# Side-chain changes in an antibody Fv modelled against zebrafish Ly6/PLAUR domain-containing protein 6

The starting design was an antibody Fv that found no well-defined position on its target, Ly6/PLAUR domain-containing protein 6 from Danio rerio. Every structure and binding effect described here was predicted by computation rather than measured.

Target sequence: VQSRDFTEKDIIFLHPSTTPYPGGFKCFTCEDAPDNYECNRWAPDLYCPRESRYCYTHHKMSWDGNTVSVTKRCVPLEDCLQTGCSDIDHEGNRVCTACCEGNICNLPLPRNETDAIFSTTSPINRS

Starting design: VH: QITLKESGPTLVKPTQTLTLTCTFSGFSLDDDGVEVSWIRQPPGKALEWLALIYYDDDTKNNPSLKSRLTVTKDTSKNQVVLTMTNMDPVDTATYYCARSLRSRYFDYWGQGTLVTVSS VL: DIQMTQSPSSLSTSVGDRVTITCRASQGIYNALAWYQQKPGKAPKLLIYEASSLQSGVASRFSGSGSGTDFTFTISSLQPEDVATYFCQQYHKYPLTFGQGTKLEIK

Residues are numbered sequentially along each chain, and heavy-chain and light-chain residues belong to the antibody. Each round mutated the best design so far, called the reference, and was compared with it.

Round 1. Heavy-chain Tyr55Glu, Thr59Asp and Arg104Trp, together with light-chain Asn31Tyr, scored below the reference. The mutations made CDR-H2 more acidic and added aromatic rings to CDR-H3 and CDR-L1. Neither design could be placed reliably on the target, so contacts could not explain the result.

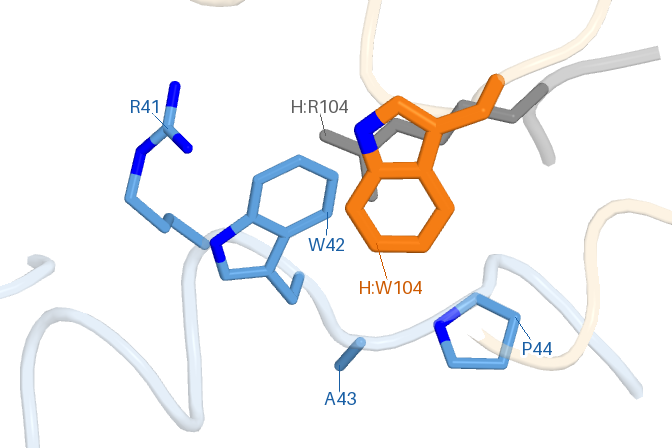
Heavy-chain Arg104Trp near target Arg41, Trp42, Ala43 and Pro44, with the old side chain in gray, the new one in orange and target residues in blue. The close-ups each come from a single predicted structure, whose polar contacts are dashed; some don't hold up in repeat predictions, and the text doesn't count them.

Round 2. With heavy-chain Tyr55Glu and Arg102Tyr, predicted affinity fell. CDR-H2 exchanged a ring for an acid, while CDR-H3 exchanged a positive charge for a ring. The binding position remained uncertain, and the two effects could not be separated.

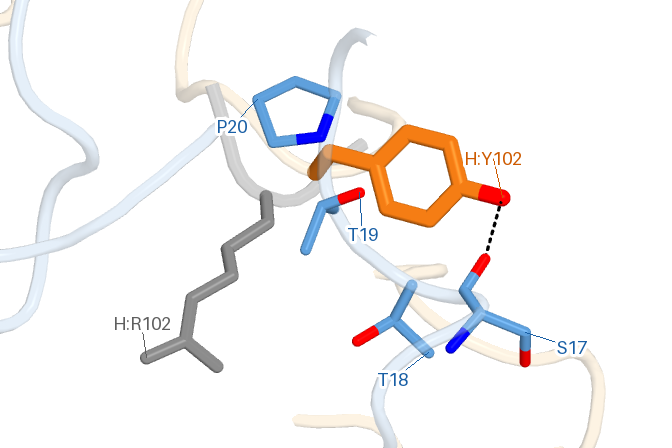
Heavy-chain Arg102Tyr near target Ser17 to Pro20, with the old binder superimposed on the new pose.

Round 3. Heavy-chain Arg102Asp alone gave a poorer predicted binder. A short acid evidently served less well than the long, basic arginine in CDR-H3, although there was no dependable structure to show why.

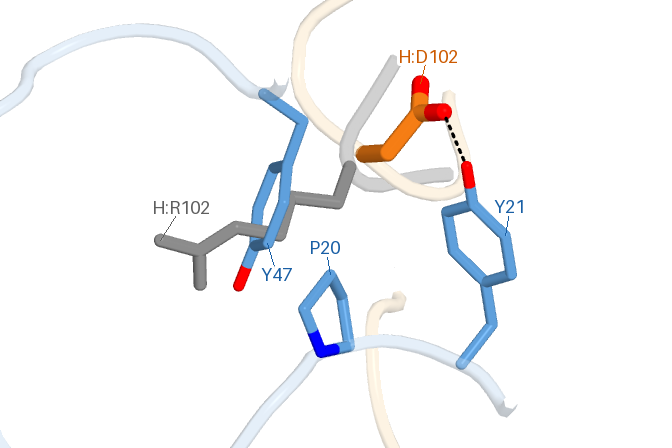
Heavy-chain Arg102Asp near target Pro20, Tyr21 and Tyr47, with the old binder overlaid on the new pose.

Round 4. Heavy-chain Tyr54Phe with Arg104Pro was predicted to be damaging. The pair removed a hydroxyl from CDR-H2 and put a backbone-restricting residue into CDR-H3. Again, no settled interface emerged.

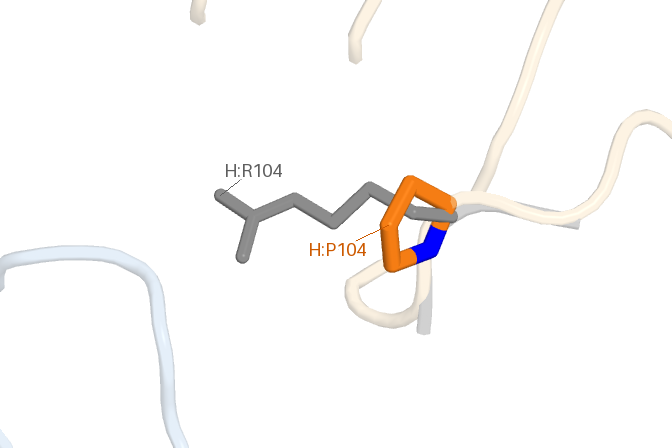
Heavy-chain Arg104Pro, with the old binder superimposed on the new pose and no target residue near enough to draw.

Round 5. Heavy-chain Tyr54Glu and Lys60Asn were together expected to reduce affinity. Both shifted CDR-H2 toward negative charge without giving the antibody a definite site. The starting design remained the reference.

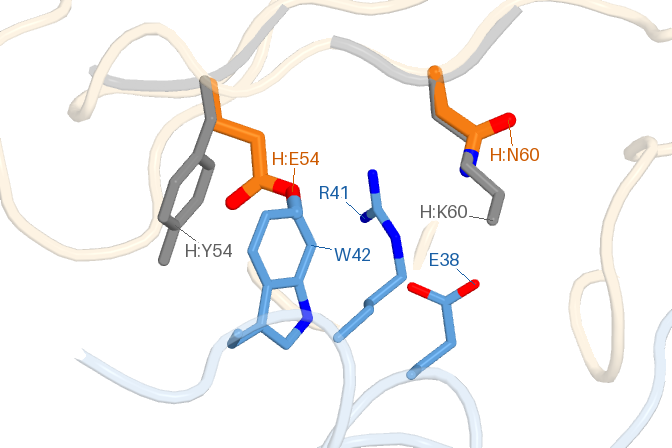
Heavy-chain Tyr54Glu and Lys60Asn near target Glu38, Arg41 and Trp42, with the old binder overlaid on the new pose.

Round 6. Heavy-chain Tyr54Phe with light-chain Tyr94Pro scored far above the reference. The antibody now adopted a defined pose against a target helix. Phe54 in CDR-H2 lay against target Arg41 and Trp42, and Pro94 in CDR-L3 met the same tryptophan. Nonpolar rings from both chains plausibly suited its broad indole surface, but neither mutation could be credited alone. Both were carried forward.

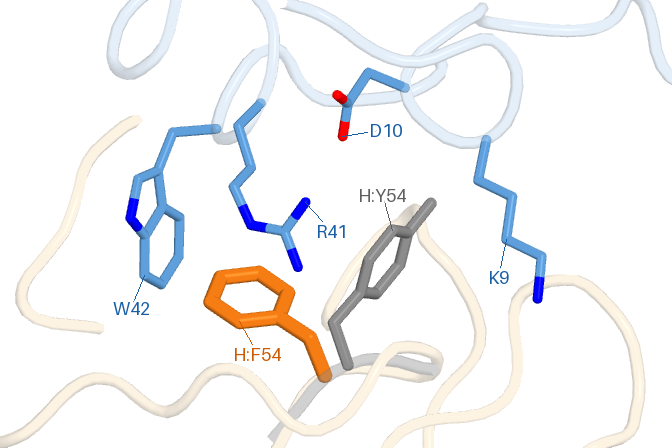
Heavy-chain Tyr54Phe with target Lys9, Asp10, Arg41 and Trp42.

Round 7. Heavy-chain Phe54Tyr and Ser103Arg, combined with light-chain Asn31Thr and Pro94Tyr, lowered predicted affinity. Heavy-chain Tyr54 rested on target Phe13 and Arg41, giving up Trp42, while Arg103 in CDR-H3 replaced serine's hydrogen bond to the backbone of target Asp45 with a salt bridge to that residue. Light-chain Tyr94 still met target Trp42, and Thr31 grazed only Leu46, where asparagine had also reached Tyr47. Contacts appeared elsewhere, including a salt bridge from heavy-chain Asp32 to target Lys9. The lost interactions may have mattered more than these gains, but four simultaneous mutations left the cause open.

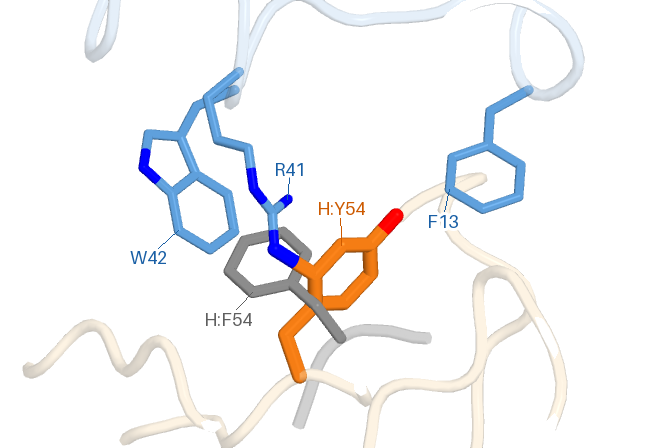
Heavy-chain Phe54Tyr with target Phe13, Arg41 and Trp42.

Round 8. Heavy-chain Arg102Tyr and Ser103Lys produced a far poorer predicted binder. In the reference, Arg102 hydrogen-bonded to the backbone of target Asn40, Arg41 and Ala43, and Ser103 to that of Asp45. With both replaced, the antibody no longer had a reliable pose. This suggested that one or both helped anchor CDR-H3 to the target's main chain.

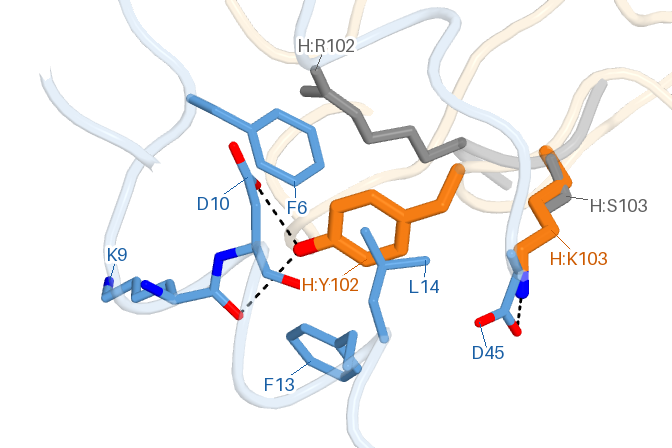
Heavy-chain Arg102Tyr and Ser103Lys near target Asp10, Phe13, Leu14 and Asp45, with the old binder superimposed on the new pose.

Round 9. Heavy-chain Arg102Leu probably lowered predicted affinity and was not kept. Leucine lay against target Leu14 and formed a main-chain hydrogen bond with Asp45, but its side chain could not donate the bonds arginine had made. Heavy-chain Asp32 and Asp58 gained contacts with target His15 and Trp42, respectively. Meanwhile, heavy-chain Tyr55 lost its hydrogen bond to target Asp10, and light-chain Ala32 and Pro94 came away from Leu46 and Trp42. The new packing seemed not to repay these losses.

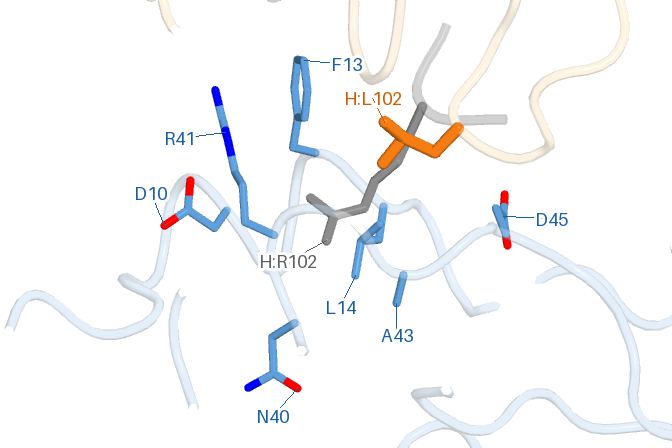
Heavy-chain Arg102Leu with target Leu14, Asn40, Arg41, Ala43 and Asp45.

Round 10. Light-chain Tyr30Phe and Pro94Val scored below the reference. Tyr30 in CDR-L1 had rested on target Thr29 and Pro49 and hydrogen-bonded to the backbone of Cys74; phenylalanine, lacking the hydroxyl, kept only Pro49. Val94 made no consistent contact where proline had met target Trp42. The pose shifted, and heavy-chain Arg102 found new backbone partners while Tyr55 lost its bond to target Asp10. Either mutation could have loosened the light chain's hold.

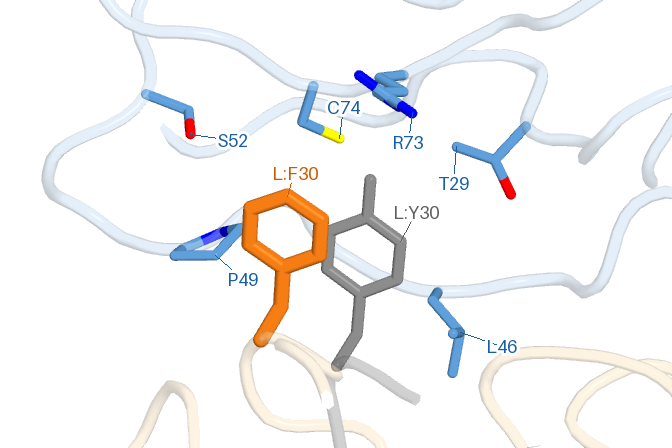
Light-chain Tyr30Phe with target Thr29, Pro49, Arg73 and Cys74.

Round 11. With heavy-chain Phe54Tyr and light-chain Asn31Thr, His92Leu and Pro94Phe, predicted affinity rose. In CDR-L3, Phe94 took over proline's contact with target Trp42, and Leu92 brushed Leu46 as well as the Thr29 and Pro44 that histidine had reached. Light-chain Thr31 only skimmed target Tyr47. In the heavy chain, Tyr54 kept target Arg41 but not Trp42, Asp58 gained contact with Trp42, and Tyr55 lost its bond to Asp10. Tyr54 and Thr31 had also appeared in round 7, so the different outcome may have reflected a more hydrophobic CDR-L3 or the retention of heavy-chain Ser103. All four mutations entered the reference.

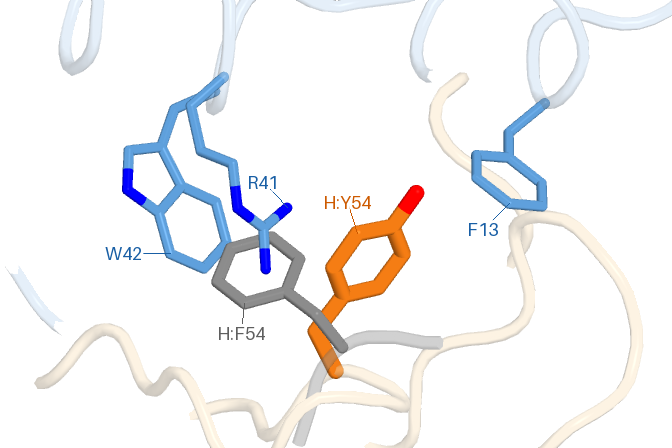
Heavy-chain Phe54Tyr beside target Phe13, Arg41 and Trp42.

Round 12. Heavy-chain Arg104Val was predicted to be advantageous and was retained. Arginine had lain against target Trp42 and hydrogen-bonded to its backbone; valine kept only the packing. Elsewhere, heavy-chain Tyr54 reached target Trp42, light-chain Tyr30 hydrogen-bonded to Glu31, and light-chain Ala32 met Pro44. A compact nonpolar side chain may have let the surrounding loops seat better. Tryptophan and proline had been tried here only alongside other mutations and without a defined pose, so they offered no direct comparison.

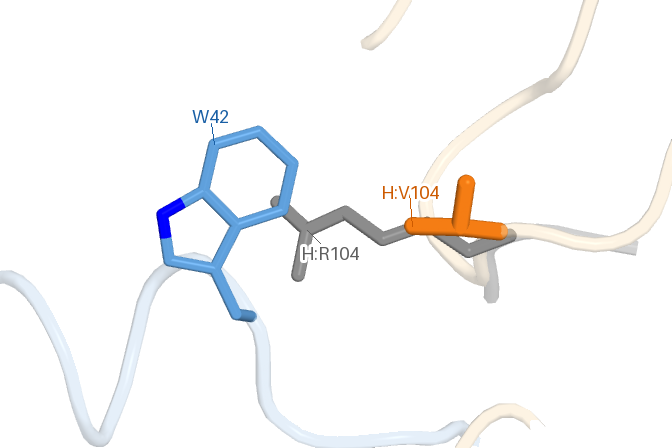
Heavy-chain Arg104Val beside target Trp42, with the old binder overlaid on the new pose.

Round 13. The light-chain reversion Thr31Asn was expected to reduce affinity. Threonine grazed target Leu46, and asparagine grazed both Leu46 and Tyr47, a difference that explained little. Neighbouring light-chain Ala32 lost its packing against target Pro44, which may have outweighed new contacts from heavy-chain Asp58 to Tyr37 and from heavy-chain Arg102 to Leu14. Threonine stayed, now supported by a test of that position alone.

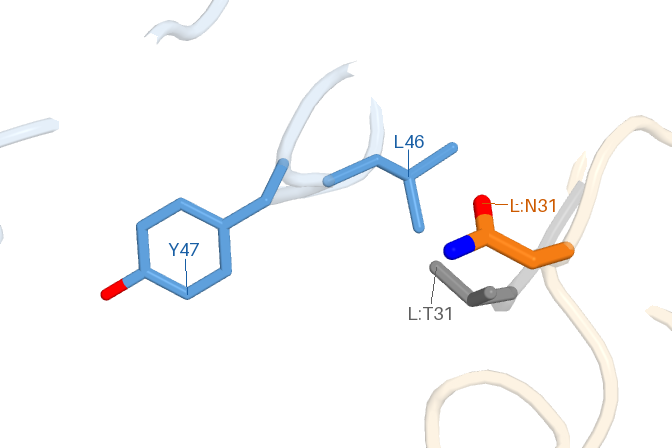
Light-chain Thr31Asn with target Leu46 and Tyr47.

Round 14. Light-chain Ala32Met scored far below the reference. The alanine methyl group in CDR-L1 had fitted against target Pro44 and Leu46, whereas the methionine variant could not be placed with confidence. The likeliest interpretation was that this close approach left no room for a long side chain.

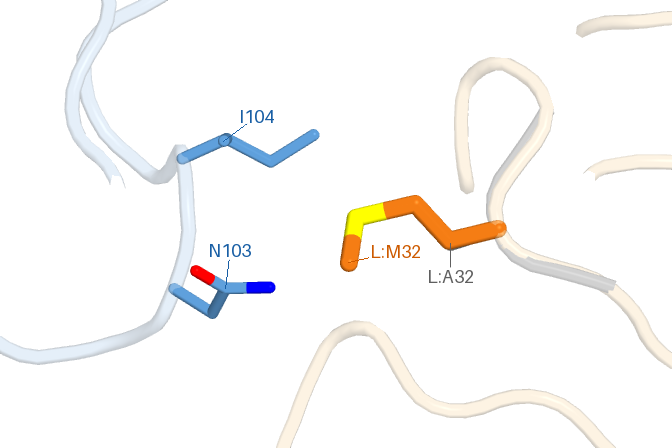
Light-chain Ala32Met near target Asn103 and Ile104, with the old binder superimposed on the new pose.

Round 15. Heavy-chain Tyr55His gave a slightly better predicted binder and was adopted. Both rings lay against target Lys9 from CDR-H2. The smaller imidazole preserved that interaction, but the contacts did not explain the small gain.

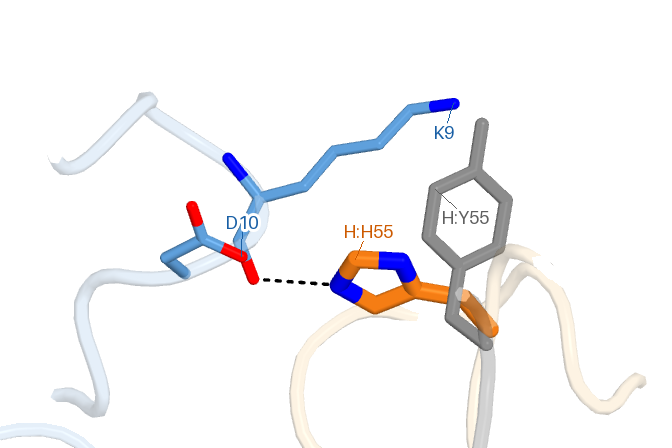
Heavy-chain Tyr55His with target Lys9 and Asp10.

The design from round 15 was the best overall and scored far above the start, with a confidently predicted interface. It carried heavy-chain Tyr55His and Arg104Val and light-chain Asn31Thr, His92Leu and Tyr94Phe.

Final design: VH: QITLKESGPTLVKPTQTLTLTCTFSGFSLDDDGVEVSWIRQPPGKALEWLALIYHDDDTKNNPSLKSRLTVTKDTSKNQVVLTMTNMDPVDTATYYCARSLRSVYFDYWGQGTLVTVSS VL: DIQMTQSPSSLSTSVGDRVTITCRASQGIYTALAWYQQKPGKAPKLLIYEASSLQSGVASRFSGSGSGTDFTFTISSLQPEDVATYFCQQYLKFPLTFGQGTKLEIK

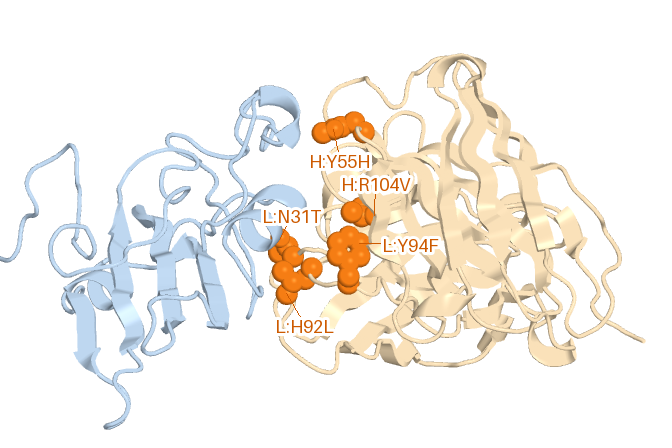
The final complex, with the target in pale blue, the binder in pale orange and side chains that differ from the start as orange spheres.

The predictions favored a binder that surrounded target Trp42 with aromatic and aliphatic side chains, here heavy-chain Leu52, Tyr54 and Val104 and light-chain Phe94. The adjoining target loop also took nonpolar packing, with light-chain Ala32, Tyr91 and Leu92 against Pro44, while heavy-chain Ser103 and light-chain Glu50 hydrogen-bonded to its backbone. Complementary charges completed the modelled site: heavy-chain Glu35, Asp58 and Lys60 paired with target Arg41, Arg4 and Glu38, respectively.

In the light chain, the predictions preferred a very small residue at position 32 and threonine over asparagine at 31, and retained a hydrogen-bonding tyrosine at 30. In the heavy chain, they preferred compact valine at 104 and arginine at 102, although that arginine's final contact was packing against target Ile12 rather than its earlier backbone bonds. They argued against added bulk at light-chain 32 and, less certainly because these were tested only in combination, against long basic residues at heavy-chain 103 or extra acids in CDR-H2. New contacts alone did not ensure higher predicted affinity when the fit around target Trp42, Pro44 and Leu46 was disturbed.